# Reshaping a nanobody's interface with a PqqD family protein

The target is a PqqD family protein, or possibly one domain of it, from a Gammaproteobacteria bacterium.

Target sequence: MYPKQRDGITIQAVGDEMVVLDQDNDQIHQLNATASLILSHCDGEQSELMIADELVRQFDIDQGAAISDVQNAIVQLRELALVH

The site joins an exposed strand, the loop after it and neighboring helices. The binder is a 119-residue nanobody, numbered sequentially along its chain.

Starting design: EVQLVESGGGLVQPGGSLRLSCAASGRSISGFDMGWFRQAPGQEREFVALISPSGDSTDYSDSAKGRFTISRDNAKNTVYLQMNSLKPEDTGVYFCAAKIPILVGFEYWGQGTQVTVSS

Co-folded model of the target and the binder:
Amino acid sequence: MYPKQRDGITIQAVGDEMVVLDQDNDQIHQLNATASLILSHCDGEQSELMIADELVRQFDIDQGAAISDVQNAIVQLRELALVH
Amino acid sequence: EVQLVESGGGLVQPGGSLRLSCAASGRSISGFDMGWFRQAPGQEREFVALISPSGDSTDYSDSAKGRFTISRDNAKNTVYLQMNSLKPEDTGVYFCAAKIPILVGFEYWGQGTQVTVSS
Repeated sequence: MYPKQRDGITIQAVGDEMVVLDQDNDQIHQLNATASLILSHCDGEQSELMIADELVRQFDIDQGAAISDVQNAIVQLRELALVH
Repeated sequence: EVQLVESGGGLVQPGGSLRLSCAASGRSISGFDMGWFRQAPGQEREFVALISPSGDSTDYSDSAKGRFTISRDNAKNTVYLQMNSLKPEDTGVYFCAAKIPILVGFEYWGQGTQVTVSS
């Protein structure tokens, strides 16, 4: 299934990073720049591959590395309950 | 939940060596960035070394470069810090820490192990 931000979070951008307030779990997370970009595209309508293509464009990195980064980030975002 | 327990600290002469170990339990650390920090009395905790989940990438503070080596054995759920050419300035409590790679800060910390470098 395509990754989607959980409805109970509030996101505030700070430069290239995001601070995510999870009021349901009383947690605050500060994501690095790569994970912030990935989270911003987790709208339930973009595949991991589509998100990886955006990383390639924005960070000028190898596509294989971008796919791996997105896959790992989505696993971690789901473990933090920030993404479905 | 990750629990981290440091060991291998002690009293050593200037120029000596120590090897610190950080045993993890609760979860595998194979997916975490792992780091070492140290704190001298009256000082803020300072960064010493960092190692990526696979072990392919490492980073060191200026004071640690060339003298300290961080390594990991994911099969043993353990991280190491080899400290060579120790100086009195290296004296402090050394902490192991684990970071979720997508986050900026470290999530899990050990209790620390004392390293004392004195003649």

All structures and binding effects here are computational predictions, with no experimental measurement behind them. Initially, the binder's CDR3 loop meets target Gln30 in the strand, Asn32 in the loop, and Ala35, Ala73, Gln76, Leu77 and Leu80 in the helices, while its CDR1 loop reaches target Glu79. Each trial mutates the working design, the best so far, and is compared with it.

## CDR3 between the strand and the helices

Trial 1 makes Ile100Val + Val104Tyr in CDR3. Binder Ile100 rests against target Gln76, while Val104 touches target Gln30 and Asn32 and pairs backbones with Gln30 through a hydrogen bond. Predicted affinity decreases sharply, and no reliable binding pose emerges. The shorter valine may lose contact, or the tyrosine may crowd the strand.

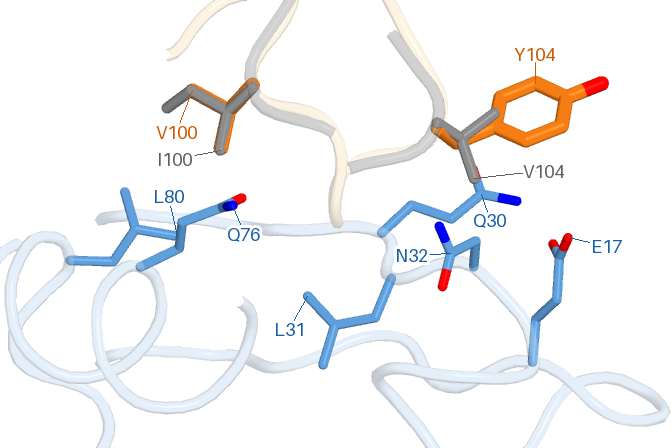
Ile100Val + Val104Tyr near target Gln30, Asn32 and Gln76, with old side chains gray, new ones orange and target residues blue. Only one of the repeated predictions is pictured each time, with dashes for its possible hydrogen bonds; the text goes by what most predictions agree on, which may be fewer bonds.

Trial 2 combines Ile102Thr + Val104Gly. Binder Ile102 nestles among target Ala35, Ala73, Gln76 and Leu77, and its backbone hydrogen-bonds to Gln76 and the Asn32 backbone; Val104 lies along the strand. There is a large decrease in predicted affinity, with the pose uncertain. Both mutations remove nonpolar surface, and glycine may also loosen the backbone pairing.

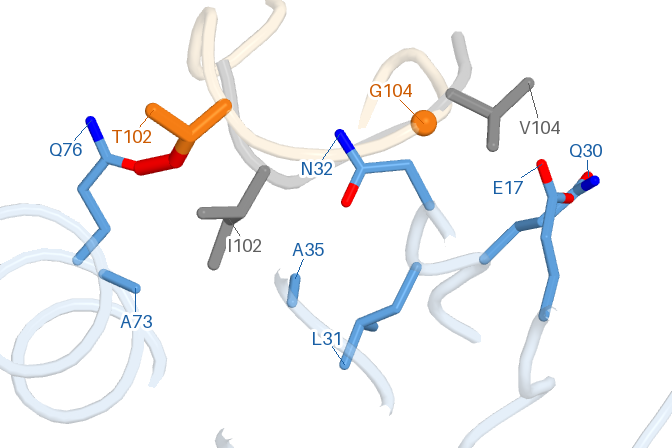
Ile102Thr + Val104Gly with target Gln30, Asn32, Ala35 and Ala73.

Trial 3 changes that same nestled isoleucine alone, as Ile102Pro. Predicted affinity decreases steeply, and the binder cannot be placed with confidence. Proline has no backbone NH to donate and a different shape, so it probably disturbs both the hydrogen bonding and the fit in this largely hydrophobic pocket.

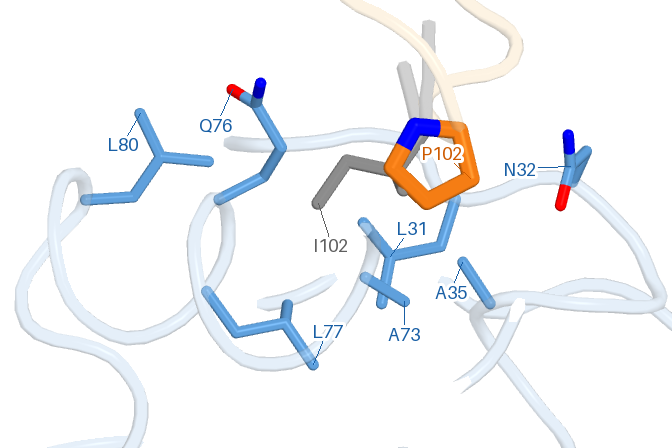
Ile102Pro among target Asn32, Ala35, Ala73, Gln76 and Leu77.

Trial 4, Phe106Tyr, adds a hydroxyl to a CDR3 residue with no lasting target contact. Predicted affinity is essentially unchanged, so the working design keeps phenylalanine. The tyrosine finds no partner either, which may explain the indifference, although binder Arg27 loses its salt bridge to target Glu79 and binder Ile100 leaves target Gln76.

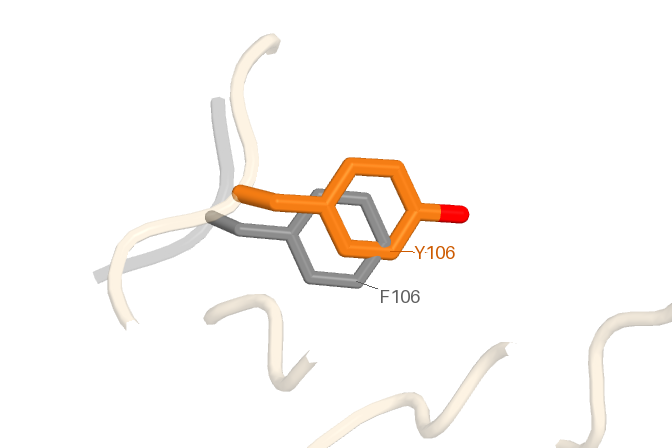
Phe106Tyr, with no target residue close enough to draw.

Trial 5 pairs Pro101Ile + Val104Leu. Binder Pro101 touches target Gln76 and hydrogen-bonds through its backbone to target Asn32, beside which Val104 also sits. The result is a large decrease in predicted affinity and no dependable pose. Losing proline's rigidity or valine's strand-favoring branched shape could each be responsible.

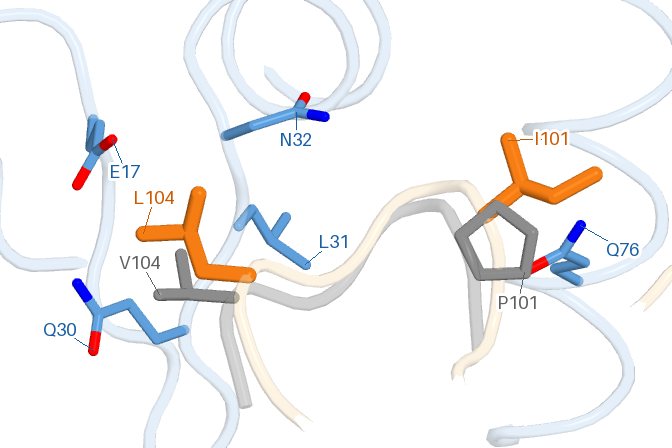
Pro101Ile + Val104Leu beside target Gln30, Asn32 and Gln76.

Trial 6, Pro101Asn + Ile102Gln, replaces both binder residues that hydrogen-bond to target Asn32. Predicted affinity decreases greatly, leaving the pose in doubt. A plausible cost is burying glutamine's polar amide among the target's alanines and leucine.

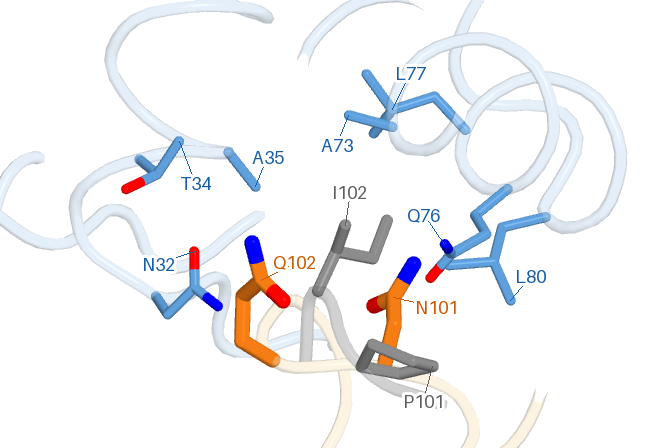
Pro101Asn + Ile102Gln, laid onto the earlier design's pose, near target Asn32, Ala35, Gln76 and Leu77.

Trial 7 revisits these positions, both adjoining target Gln76, with Pro101His + Ile102Thr. Predicted affinity again decreases sharply, without a trustworthy pose. Threonine retains isoleucine's branching but is smaller and polar, so it may fill the pocket poorly; the histidine's share is unknown.

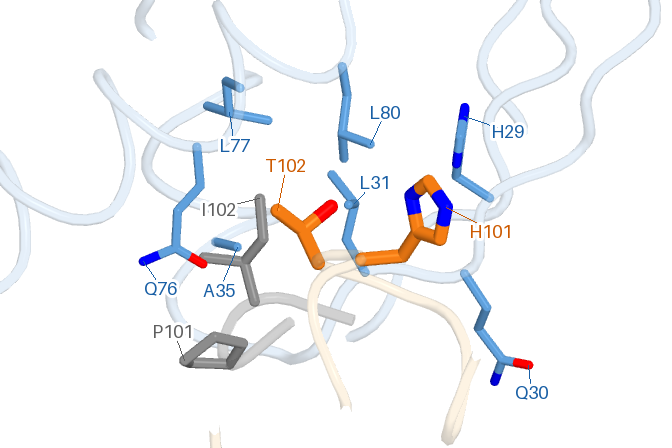
Pro101His + Ile102Thr, laid onto the earlier design's pose, near target Ala35, Gln76 and Leu77.

Trial 8 introduces Pro101Tyr + Leu103Phe on either side of binder Ile102. The proline meets target Asn32 and Gln76, and the leucine leans on target Leu80. A steep decrease in predicted affinity follows, and the binding mode is unresolved. The aromatic rings may be too bulky for this stretch of the loop.

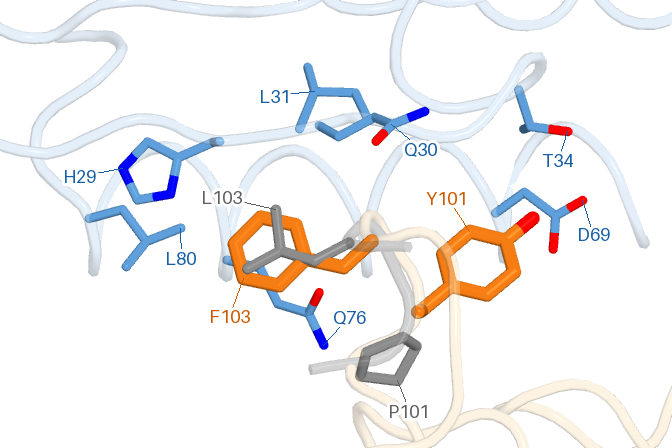
Pro101Tyr + Leu103Phe with target His29, Gln30, Gln76 and Leu80.

## The helix face and the strand edge

Trial 9 makes Arg27His + Ile100Ser, altering the CDR1 arginine that pairs with target Glu79 and the CDR3 isoleucine against target Gln76. Predicted affinity decreases, and no convincing pose is found. Histidine is usually uncharged and serine offers little packing surface, so either could weaken the hold on the helix.

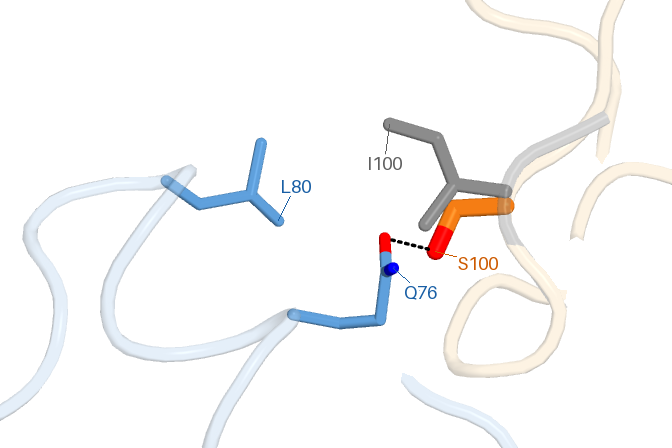
Ile100Ser near target Gln76 and Leu80.

Trial 10, Gly105Asn, adds a side chain at a CDR3 position with no persistent target contact. Predicted affinity increases, and Asn105 joins the working design. It only grazes target Gln30, but binder Leu103 now reaches target His29, while the Arg27 salt bridge disappears. Replacing a flexible glycine may help settle the loop along the strand.

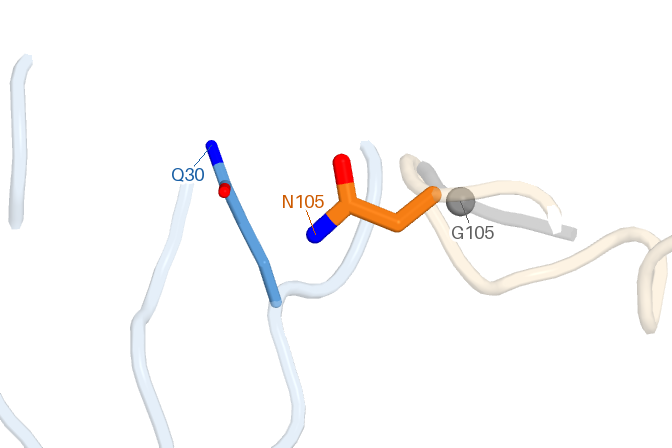
Gly105Asn beside target Gln30.

Trial 11 makes Pro101Asn by itself, where the binder's proline contacts target Asn32 and Gln76. This time predicted affinity decreases. The backbone hydrogen bond to Asn32 survives and binder Arg27 regains target Glu79, but the contact with Gln76 is gone. Proline's ring probably contributes both packing and a preshaped loop.

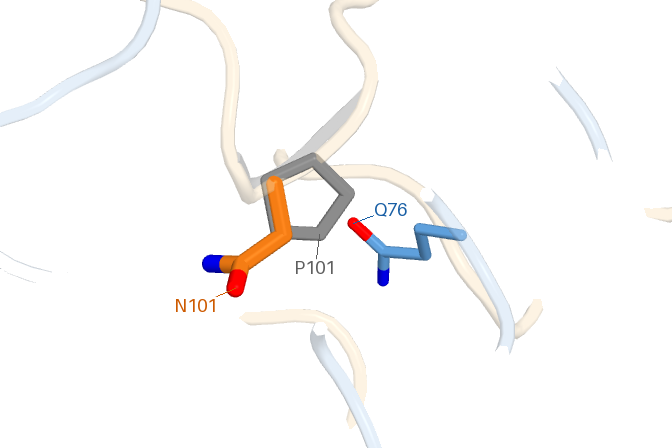
Pro101Asn next to target Gln76.

Trial 12 combines Gly31Arg + Val104Thr. Binder Gly31, in CDR1, has no stable contact, whereas Val104 lies against target Gln30 and Asn32. Predicted affinity increases, and both mutations are carried forward.

Binder Arg31 forms a salt bridge with target Glu79, and Arg27's returns. Thr104 preserves the backbone pairing and adds hydrogen bonds to Gln30's backbone and side chain. Binder Asn105 now bonds to the backbones of target Ile28 and Gln30, though Pro101 loses its bond to target Asn32. Threonine offers valine's shape plus a hydroxyl, which seems suited to a polar strand edge, but the gain cannot be divided between the mutations.

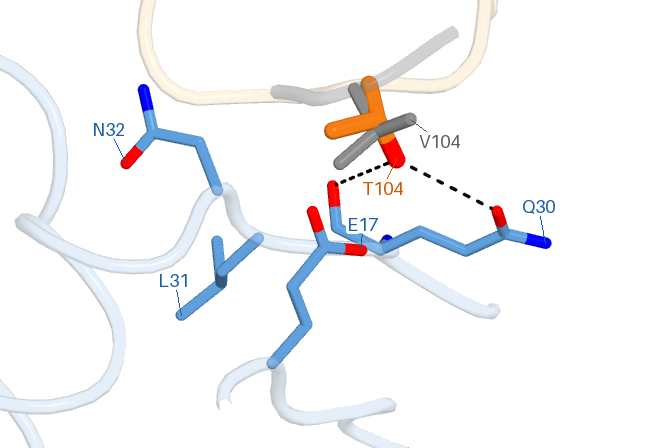
Val104Thr with target Glu17, Gln30, Leu31 and Asn32.

Trial 13, Asn105Arg, replaces the binder amide that bonds to the backbones of target Ile28 and Gln30. Predicted affinity decreases greatly. The arginine makes no lasting contact; binder Glu107 also loses its hydrogen bond to target His29, and Arg27 its salt bridge, although Pro101 recovers target Asn32. A short amide apparently meets this backbone in a way a long, charged chain cannot.

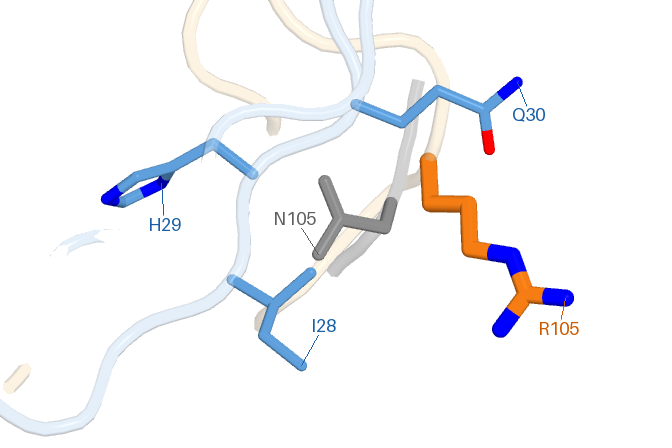
Asn105Arg alongside target Ile28, His29 and Gln30.

## The pocket and its surroundings

Trial 14 tries Ile100His + Ile102Tyr. Binder Ile100 now touches target Gln76 and Leu80, and Ile102 still occupies the pocket between the helices. The decrease in predicted affinity is large, with no credible pose. Tyrosine may be too big for that pocket, though histidine could also contribute.

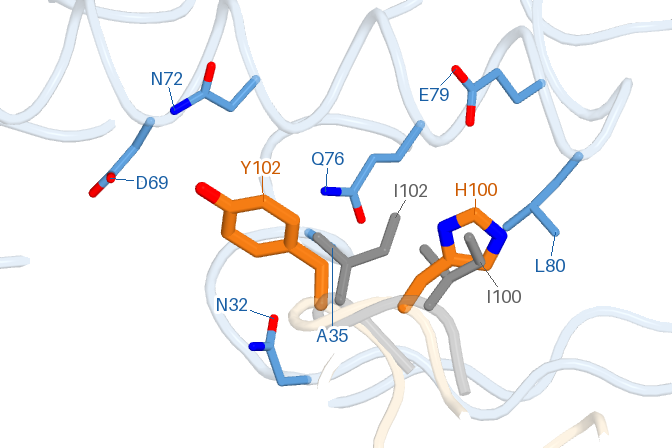
Ile100His + Ile102Tyr near target Asn32, Ala35, Gln76 and Leu80.

Trial 15 makes Arg27Tyr + Leu103Ser, changing binder residues that contact target Glu79 and target His29 and Leu80, respectively. Predicted affinity decreases sharply, and the pose becomes unreliable. The pair removes both a positive charge and a hydrophobic cover for Leu80, and either loss might matter.

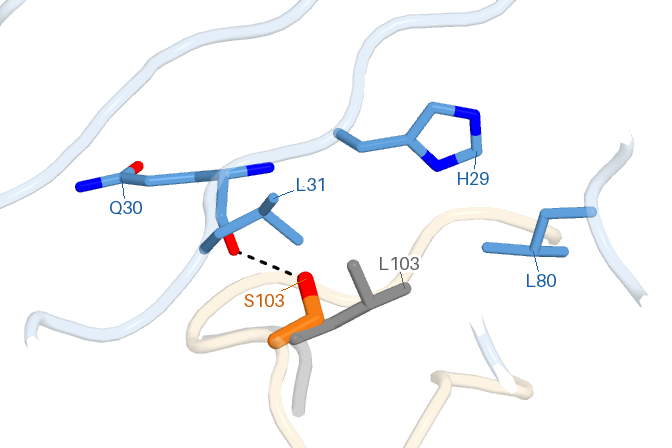
Leu103Ser near target His29 and Leu80.

Trial 16, Glu107Gly, removes a CDR3 side chain that lies against target His29 and hydrogen-bonds to it. Predicted affinity shows a large decrease. Glycine makes no sustained contact, suggesting that the glutamate secures this end of the interface; extra backbone flexibility may add to the cost.

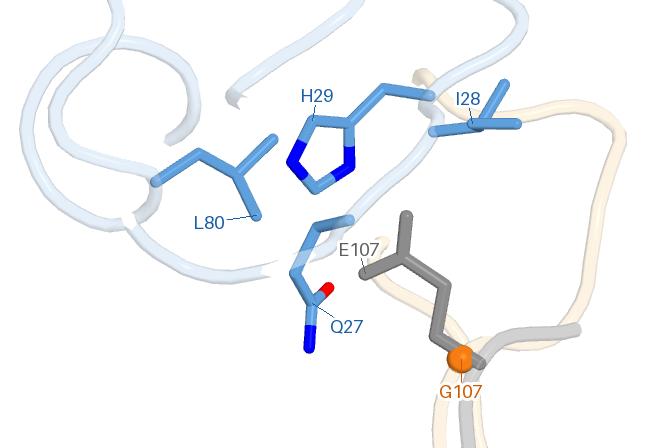
Glu107Gly with target Gln27, Ile28, His29 and Leu80.

Trial 17 makes Ile100Tyr, at the binder position resting on target Gln76 and Leu80. Predicted affinity increases greatly, and Tyr100 enters the working design. It keeps both contacts, extends to target Glu79 and hydrogen-bonds to it, while binder Leu103 slips away from target His29. The ring likely covers more of the helix face while bringing its hydroxyl within reach of the carboxylate.

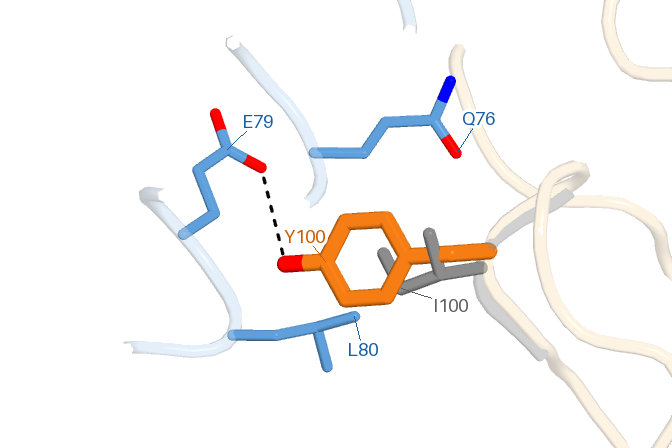
Ile100Tyr against target Gln76, Glu79 and Leu80.

Trial 18, Arg27Lys, exchanges the positive group in one of the binder's salt bridges to target Glu79. Predicted affinity holds about level, and the arginine stays. Lysine makes no regular contact, so this bridge seems dispensable, perhaps because binder Arg31 and Tyr100 already engage Glu79.

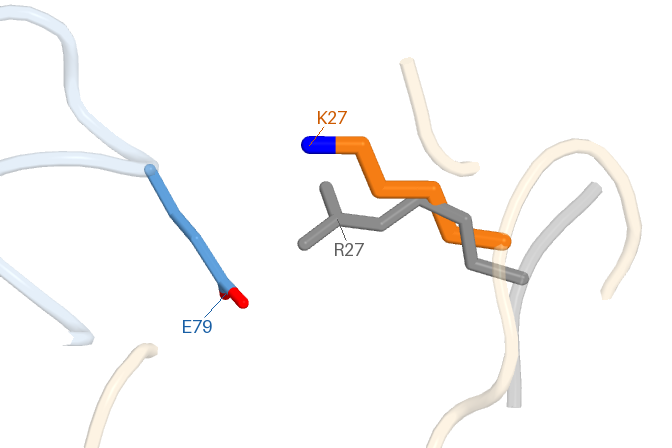
Arg27Lys near target Glu79.

Trial 19 combines Tyr100Asp + Ile102Thr, replacing the binder's ring over target Gln76, Glu79 and Leu80 and its isoleucine in the pocket. Predicted affinity decreases steeply, and the binder has no well-defined placement. Aspartate may repel Glu79, and threonine again reduces the pocket's hydrophobic filling.

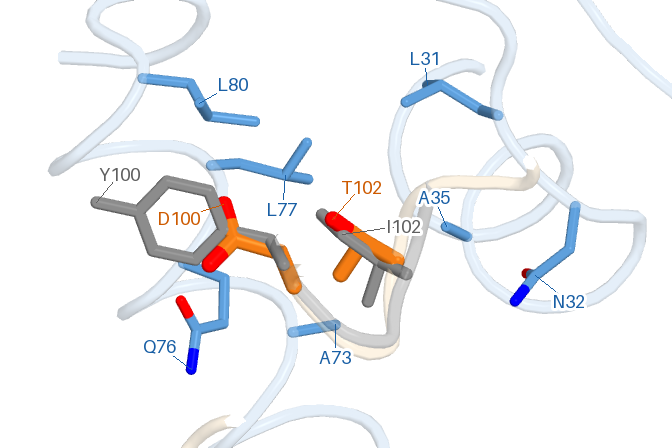
Tyr100Asp + Ile102Thr near target Ala35, Gln76, Leu77 and Leu80.

## The whole interface

The best design is the one from trial 17, carrying Gly31Arg + Ile100Tyr + Val104Thr + Gly105Asn. Its predicted affinity is far above the starting design's, and its interface is modelled with confidence.

Final design: EVQLVESGGGLVQPGGSLRLSCAASGRSISRFDMGWFRQAPGQEREFVALISPSGDSTDYSDSAKGRFTISRDNAKNTVYLQMNSLKPEDTGVYFCAAKYPILTNFEYWGQGTQVTVSS

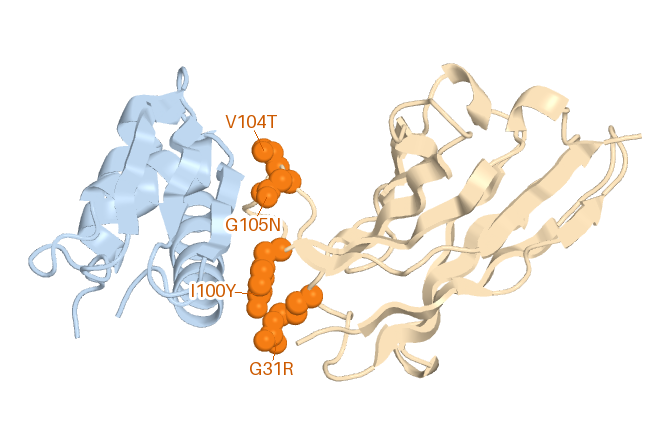
The final complex, with the target pale blue, the binder pale orange and side chains that differ from the start as orange spheres.

At the target's helices, the predictions favor a branched hydrophobic residue, binder Ile102, in the pocket formed by Ala35, Ala73, Gln76 and Leu77, with its backbone free to bond to target Asn32. Binder Pro101 and Leu103 are best kept on either side. Position 100 suits tyrosine, which combines broad packing with a hydrogen bond to target Glu79. Positive charge in CDR1 complements that glutamate, although Arg31 is never tested alone and Arg27's salt bridge appears optional.

Along the target's strand, the predictions favor compact hydrogen-bonding side chains, binder Thr104 and Asn105, facing target Ile28 and Gln30, with binder Glu107 engaging target His29.

The clearest changes to avoid are proline at 102, asparagine at 101, arginine at 105 and glycine at 107. Paired mutations also caution, less directly, against polar or bulky residues at 102, small or acidic ones at 100, and large ones or glycine at 104.